Reading a Nanobody Interface with a MarR Family Regulator

The target, a MarR family winged helix-turn-helix transcriptional regulator from Bacteroidota: MENCASKYSGCLYYSANALARNMTRLADKAFIGLGMSSSYAFLLMTANEKPGIQPKEICQYLQLSPSTVTRLIEKMEYKGLLKRKKVGRKTEVYPTKNGLAIQSDIIKAWNDLNDRYTSILGMNFSTQLTTRIHDANLKFE

The starting nanobody: EVQLVESGGGVVQPGGSLRLSCVASRIVAKYGRMAWYRQTPGNQRDWLATIRPDGSTNYADSVKGRFTVSRDNAKNTVYLQMNSLRPEDTALYYCRDELFSYWGQGTLVTVSS

A model of the two together, with the target as the first chain:
Amino acid sequence: MENCASKYSGCLYYSANALARNMTRLADKAFIGLGMSSSYAFLLMTANEKPGIQPKEICQYLQLSPSTVTRLIEKMEYKGLLKRKKVGRKTEVYPTKNGLAIQSDIIKAWNDLNDRYTSILGMNFSTQLTTRIHDANLKFE
Amino acid sequence: EVQLVESGGGVVQPGGSLRLSCVASRIVAKYGRMAWYRQTPGNQRDWLATIRPDGSTNYADSVKGRFTVSRDNAKNTVYLQMNSLRPEDTALYYCRDELFSYWGQGTLVTVSS
């Protein structure tokens, strides 16, 4: 039983979710040594790159809901990796010294993730697929 | 906002050489991987070479041995040295920031006698 094609491979919904599960498995492997999930790692990396970033910008960058971003920030603040600062009516998010110290490890895990899926898919296919998925996501906005 | 600027393209005879430059204005180019692609009219962009933050490189088979990618982190610049150029290397050449997926505007390379 070496070639078991999916009955639903022609359905965009089913195929997109299958791809997402495959990508999640690769991400879990790439980030395992970091001690945090990729969602937290991307949030921390974003704050390290733009200290003072507002939660609404984080939502745009990560394509996550406001409630999800708030939960992630609160967890990272509890862990001592991020800190929120109220500046007038705005909330600004800053990395702590401990948060900054993790940045190189996050980038290493991200590069490992990229290597894992490009080695399977090839560089041209990976780039083309990413572009088409991004373009599709923009249409749902 | 264009974050990447390619330069060094031009017209060269077969067998000649060119060096392309890509200046990144973003601080993240220091931490990310940078890549070169090329595009001929009517075709999708083809990957040529990648250089990682640690200096390790990968090449497409079509250019291996002829093209060399390198980086100068002090200048936020990535180079593509192209040797033994052939007419089929004629294309618009792009650099790409793989971390945030930005593309440059491209620099034209024409190889003709």
């Amino acid at each position: 039983m070496e070639n078991c094609a999916s009955k639903y491979s022609g359905c965009l919904y089913y195929s997109a979710n299958a791809l997402a599960r495959n990508m999640t498995r690769l991400a879990d492997k790439a980030f395992i040594g970091l001690g945090m999930s990729s969602s937290y790692a991307f949030l921390l990396m974003t704050a390290n790159e733009k200290p003072g970033i507002q939660p609404k910008e984080i939502c745009q960058y990560l394509q996550l809901s406001p409630s999800t971003v708030t939960r992630l920030i609160e967890k990272m603040e509890y862990k001592g990796l991020l800190k929120r600062k109220k500046v007038g009516r705005k909330t600004e998010v800053y990395p702590t010294k401990n948060g900054l110290a993790i940045q190189s490890d996050i980038i290493k895990a991200w590069n490992d993730l990229n290597d894992r899926y490009t080695s399977i898919l090839g560089m041209n296919f990976s780039t083309q697929l990413t572009t088409r998925i991004h373009d599709a996501n923009l249409k749902f906005e | 906002e264009v974050q990447l600027v390619e330069s060094g393209g031009g017209v060269v005879q077969p067998g000649g050489s060119l060096r392309l430059s890509c200046v990144a204005s973003r601080i993240v180019a220091k931490y990310g991987r940078m890549a070169w692609y090329r595009q001929t009219p009517g075709n999708q962009r083809d990957w040529l070479a990648t250089i990682r933050p640690d200096g390790s490189t990968n090449y497409a088979d079509s250019v291996k041995g002829r093209f060399t990618v390198s980086r100068d982190n002090a200048k936020n610049t990535v180079y593509l040295q192209m040797n033994s150029l052939r007419p089929e290397d004629t294309a618009l050449y792009y650099c790409r920031d793989e971390l945030f997926s930005y593309w440059g505007q491209g620099t034209l390379v024409t190889v003709s006698s």

The site is a helical surface of the target that includes Ile107, Trp110, Asn111, Asn114, Asp115, Met123 and Thr127. The binder meets it with its three CDR loops and part of its framework. Numbering runs sequentially along each chain, without an antibody scheme. Every structure and effect here comes from a computed model, and none is measured. Each variant is built on, and compared with, the best design so far.

Q: Take aspartate in place of the binder's Tyr31, glutamine in place of Thr50 and aspartate in place of Arg96. In CDR1, Tyr31 rests on target Ile107; in CDR2, Thr50 grazes target Met123; in CDR3, Arg96 hydrogen-bonds to target Thr127. Is this an upgrade?

A: No, a large predicted downgrade, with no reliable bound structure. Reversing the charge at 96 may be costly, but the three edits cannot be separated.

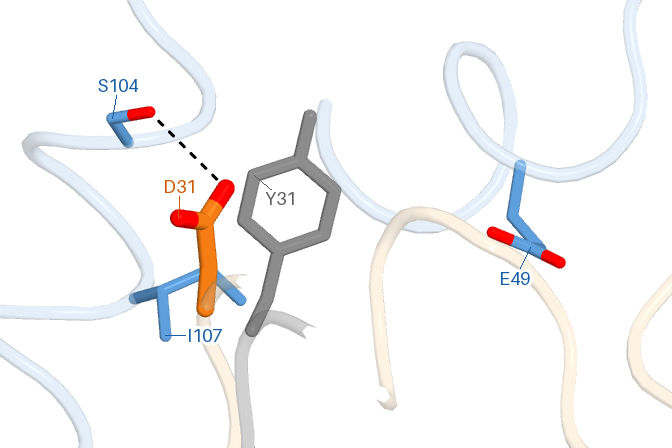
Aspartate in place of Tyr31 near target Glu49, Ser104 and Ile107, with old side chains gray, new ones orange and target residues blue in all close-ups. Only one of the repeated predictions is pictured each time, with dashes for its possible hydrogen bonds; the text counts only contacts that most of the models share.

Q: The binder's Arg33, in CDR1, hydrogen-bonds to the target's Asn111 backbone, lies against Asn114 and forms a salt bridge with Asp115. Could you please say whether isoleucine in place of Arg33 is favourable?

A: Neutral, as predicted, so the starting design stays. Isoleucine gives up the polar bonds but packs against target Asn111 and Asn114. Binder Ile27 and Leu99 now reach target Ile107, and the Tyr31 backbone bonds to target Asn111, which may compensate.

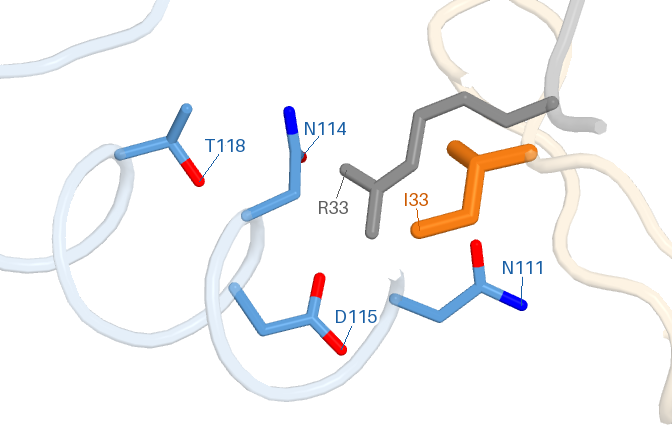
Isoleucine in place of Arg33, with target Asn111, Asn114 and Asp115.

Q: Besides Arg33, the binder's Arg52 in CDR2 pairs with target Asp115, while Leu99 in CDR3 leans on target Trp110. What do tyrosine in place of Arg33, serine in place of Arg52 and isoleucine in place of Leu99 do to the interaction?

A: They are predicted to loosen it greatly, and no dependable pose emerges. Removing both positive partners of target Asp115 is a plausible cause.

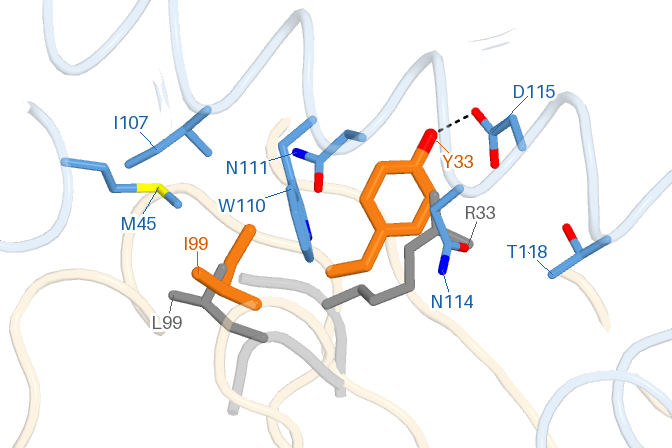
Tyrosine in place of Arg33 and isoleucine in place of Leu99, with target Trp110, Asn114 and Asp115.

Q: With lysine in place of Arg33, the binder residue beside target Asn111, Asn114 and Asp115, and alanine in place of Thr50, which skims target Met123, does the variant gain or lose affinity?

A: It gains predicted affinity, and both edits are carried forward. Lys33 keeps the salt bridge, bonds to target Asn114 and, through backbone, Asn111, and packs against Met123. Ala50 makes no lasting contact. The slimmer lysine may fit better here, though neither edit is tested alone.

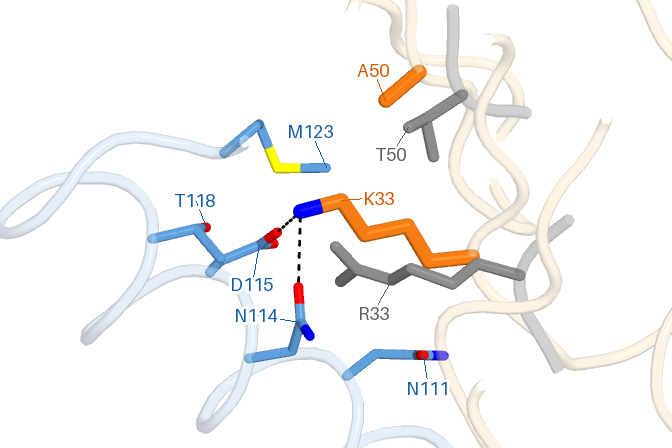
Lysine in place of Arg33 and alanine in place of Thr50, with target Asn114, Asp115 and Met123.

Q: The binder's Lys33 and Arg52 both pair with target Asp115, and Glu98 in CDR3 lies against target Met123. Do threonine in place of Lys33, lysine in place of Arg52 and methionine in place of Glu98 help, hurt or do neither?

A: They hurt, the model predicts. Lys52 keeps its salt bridge, and Met98 contacts target Asn114 and Met123. Short, uncharged Thr33 bonds only to target Asn111, making it the likeliest culprit.

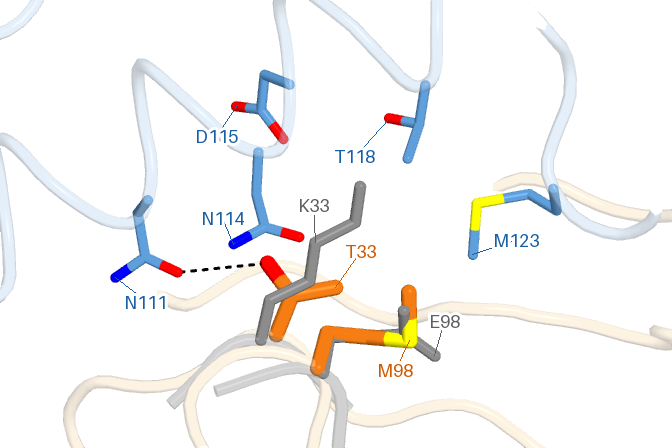
Threonine in place of Lys33 and methionine in place of Glu98, with target Asn111, Asp115 and Met123.

Q: The binder's Ala35, at the end of CDR1, brushes target Met123, and Arg52 holds target Asp115. Is proline in place of Ala35, with leucine in place of Arg52, an upgrade?

A: No, a steep predicted downgrade, without a credible pose. Leucine cannot form a salt bridge and proline may distort the strand; either could be responsible.

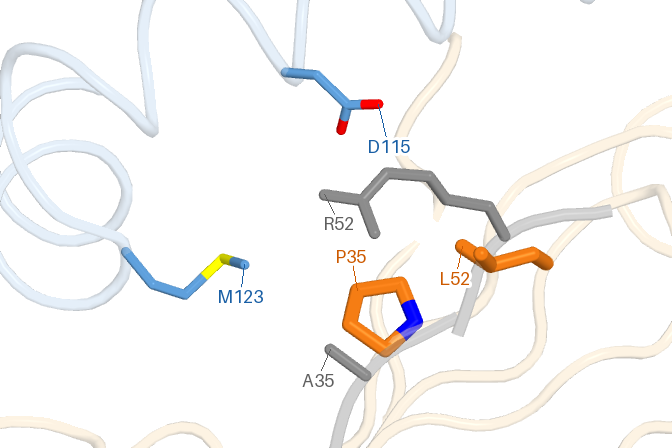
Leucine in place of Arg52 and proline in place of Ala35, with target Asp115 and Met123.

Q: The binder's Tyr31 touches target Ser104, Ile107 and Asn111, Gly32 just reaches target Asn111, and Phe100 in CDR3 has no steady partner. Would aspartate in place of Tyr31, phenylalanine in place of Gly32 and leucine in place of Phe100 be favourable?

A: Yes, favourable in the prediction, and all three are kept. Asp31 retains a backbone bond to target Asn111, Phe32 grazes Ile107 and Asn111, and Leu100 packs on Trp110. Binder Glu98 and Leu99 also gain contact with target Asn114, so a better seated CDR3 may explain it. Asp31, present in the first variant too, is evidently tolerable in this company.

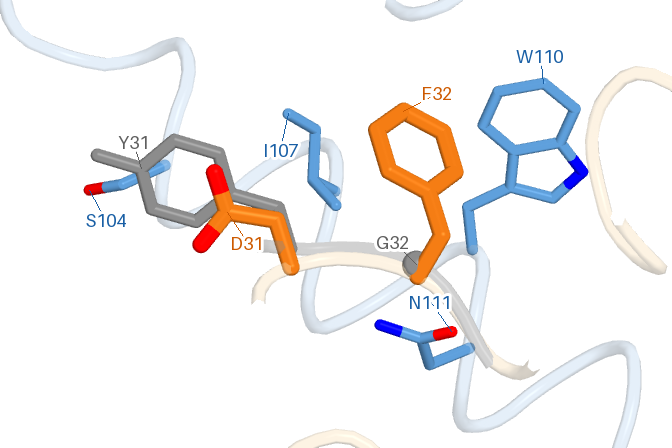
Aspartate in place of Tyr31 and phenylalanine in place of Gly32, with target Ser104, Ile107 and Asn111.

Q: The binder's Lys33 now engages target Asn111, Asn114, Asp115, Thr118 and Met123, while Glu98 meets Asn114 and Met123. What do threonine in place of Lys33 and threonine in place of Glu98 do to the interaction?

A: They loosen it sharply in the model. Both threonines make only glancing contact, probably because they lack the reach of the residues they replace.

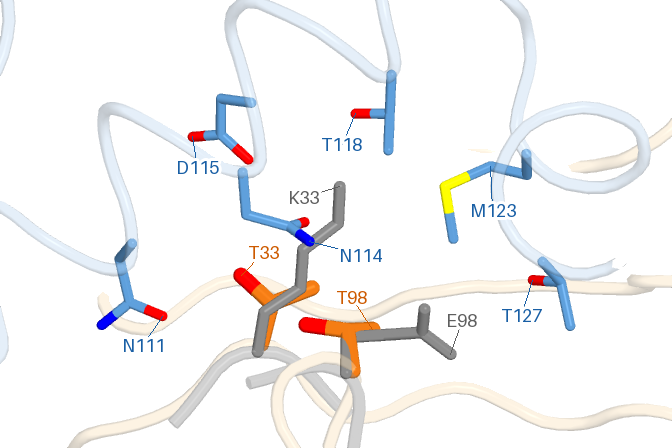
Threonine in place of both Lys33 and Glu98, with target Asn114, Asp115 and Met123.

Q: The binder's Arg26, in CDR1, pairs with target Glu49, Arg52 with target Asp115, and Arg96 bonds to target Thr127. Is affinity gained or lost with methionine in place of Arg26, tyrosine in place of Arg52 and glutamate in place of Arg96?

A: Much predicted affinity is lost, and the binder finds no convincing placement. Three positive charges go and a negative one arrives, which probably suits these acidic partners poorly.

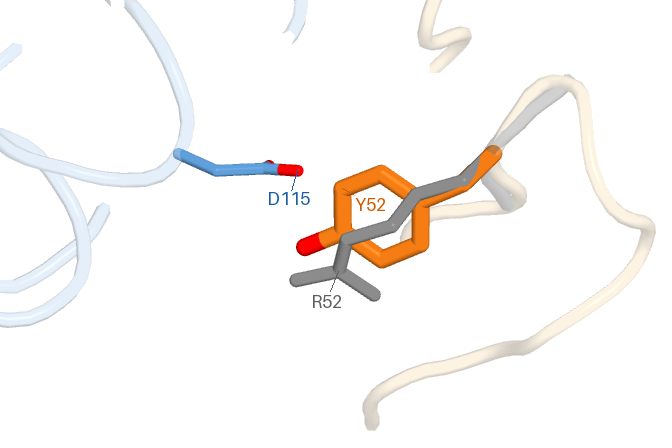
Tyrosine in place of Arg52, laid onto the earlier design's pose, with target Asp115.

Q: The binder's Arg52 holds target Asp115, Leu99 covers target Trp110, Asn111 and Asn114, and Leu100 touches Trp110. How would you rate asparagine in place of Arg52, glutamine in place of Leu99 and tryptophan in place of Leu100?

A: The set hurts predicted binding. Gln99 adds hydrogen bonds to target Trp110 and Asn114, and Trp100 reaches Glu49. But Asn52 scarcely meets target Asp115, and binder Lys33 and Glu98 lose backbone bonds. The additions apparently fail to repay those losses.

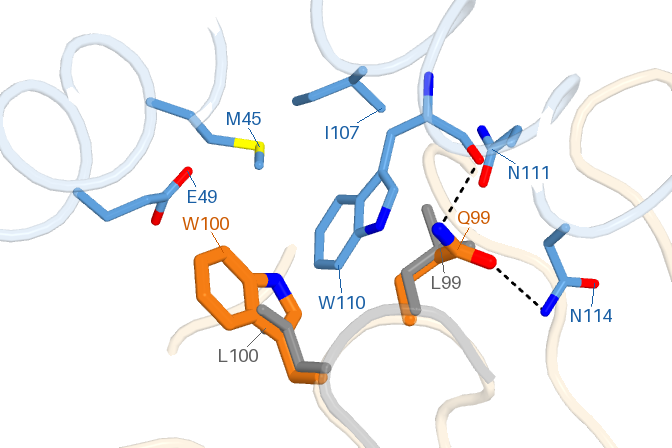
Glutamine in place of Leu99 and tryptophan in place of Leu100, with target Glu49, Trp110 and Asn114.

Q: The binder's Lys33 still bonds to target Asn111, Asn114, Asp115 and Thr118. Is isoleucine in place of Lys33 an upgrade?

A: No, a large predicted downgrade, leaving no trustworthy pose. Isoleucine was neutral in the starting design, so this design seems to depend more on polar bonds from position 33.

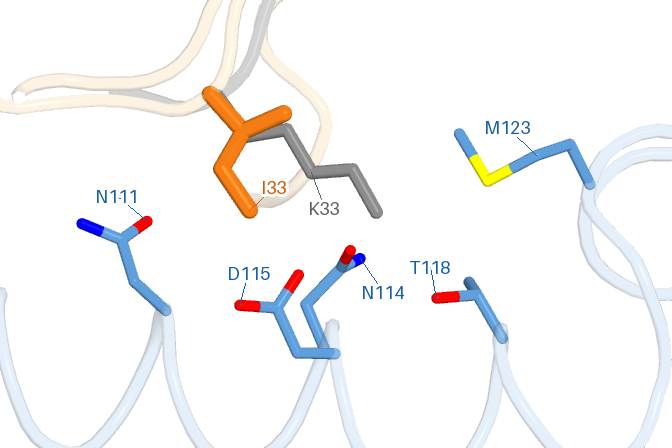
Isoleucine in place of Lys33, with target Asn114, Asp115 and Thr118.

Q: The binder's Leu99 lies across target Trp110, Asn111 and Asn114. Might I ask whether proline in place of Leu99 is favourable?

A: Yes, it is predicted to be favourable, and it is kept. Pro99 itself packs only on target Trp110, but binder Ile27 gains target Asn48 and Gln103, and Val28 also reaches Gln103. Proline may stiffen CDR3 and let CDR1 settle closer, although binder Lys33 and Glu98 slip off target Met123.

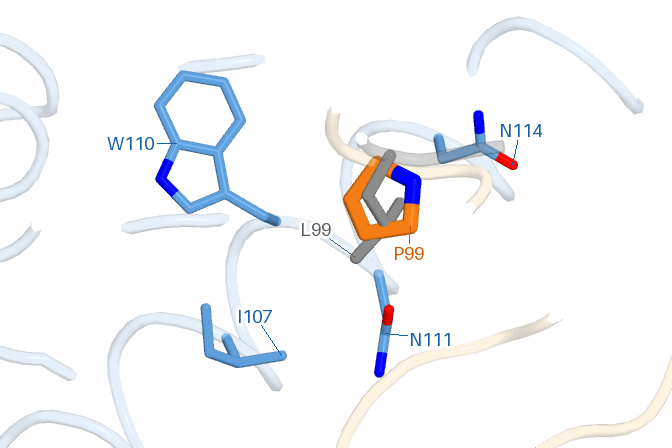
Proline in place of Leu99, with target Trp110, Asn111 and Asn114.

Q: The binder's Phe32 rests on target Ile107, Pro53 in CDR2 skims target Asn111, and Arg96 bonds to target Thr127. What do arginine in place of Phe32, valine in place of Pro53 and valine in place of Arg96 do to the interaction?

A: They are expected to loosen it. Arg32 still meets target Ile107 and Val53 packs on Asn111, but Val96 has no stable partner. Binder Arg26 also loses target Glu49, and Ile27 loses Asn48 and Gln103. These losses may outweigh the gains.

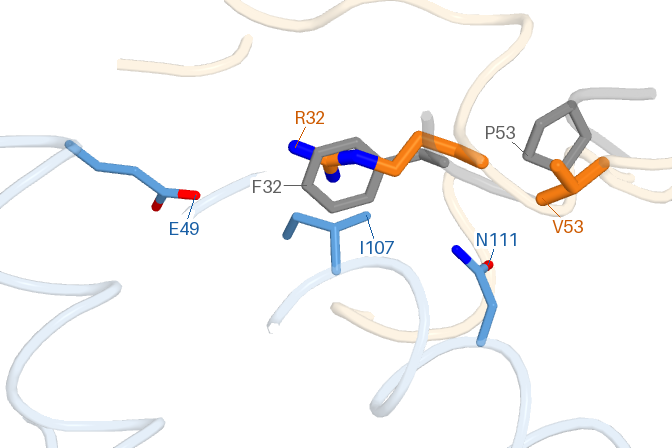
Arginine in place of Phe32 and valine in place of Pro53, with target Glu49, Ile107 and Asn111.

Q: The binder's Val28, in CDR1, touches target Gln103, Arg52 pairs with target Asp115, and Glu98 bonds through backbone to target Asn114. Do leucine in place of Val28, lysine in place of Arg52 and methionine in place of Glu98 gain or lose affinity?

A: They gain predicted affinity and are carried forward. The longer Leu28 spans target Gln103, Ser104 and Ile107, Lys52 preserves the salt bridge, and Met98 adds packing on Asn114 and Met123. Broader packing is a likely reason. The same edits at 52 and 98 lost ground alongside Thr33, which adds suspicion to that threonine, though the background differed.

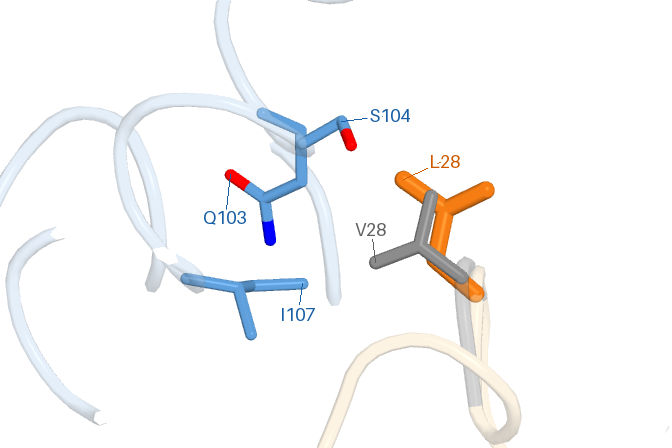
Leucine in place of Val28, with target Gln103, Ser104 and Ile107.

Q: In this design, the binder's Lys33 bonds to target Asn111, Asn114 and Asp115. Does isoleucine in place of Lys33 help, hurt or do neither?

A: It hurts badly in the prediction. Ile33 contacts only target Asn111, and binder Met98 loses its backbone bond to target Asn114. Lysine appears to support its neighbours' contacts as well as its own.

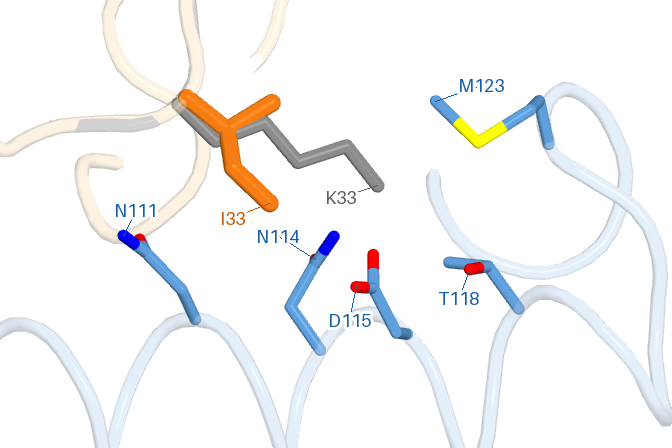
Isoleucine in place of Lys33, with target Asn111, Asn114 and Asp115.

The best design overall has a confidently modelled interface and is predicted to bind far better than the start. It carries Leu28, Asp31, Phe32, Lys33, Ala50, Lys52, Met98, Pro99 and Leu100.

Its sequence: EVQLVESGGGVVQPGGSLRLSCVASRILAKDFKMAWYRQTPGNQRDWLAAIKPDGSTNYADSVKGRFTVSRDNAKNTVYLQMNSLRPEDTALYYCRDMPLSYWGQGTLVTVSS

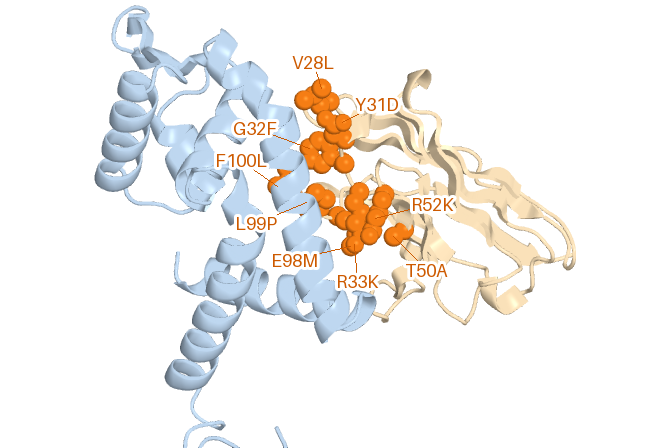
The final complex, with the target pale blue, the binder pale orange and side chains that differ from the start as orange spheres.

What does this target want? The predictions favour long, positive side chains at binder positions 33 and 52, facing target Asp115. Lysine suits 33, where it also bonds to target Asn114, and either lysine or arginine serves at 52. They favour keeping binder Arg26 opposite target Glu49 and Arg96 opposite Thr127, although neither is edited alone.

Around these polar anchors, the favoured design uses nonpolar packing: Leu28 and Phe32 on target Ile107, Met98 on Met123, Pro99 on Trp110 and Leu100 on Met45. The unedited framework contributes Tyr37 and Trp103 against target Thr127, and Trp47 against Met123 and Asn124.

The predictions discourage threonine at binder position 33, and isoleucine there once the surrounding interface has developed. Every variant that removes the positive charge at 52 or 96 also fares worse, though always with other edits aboard.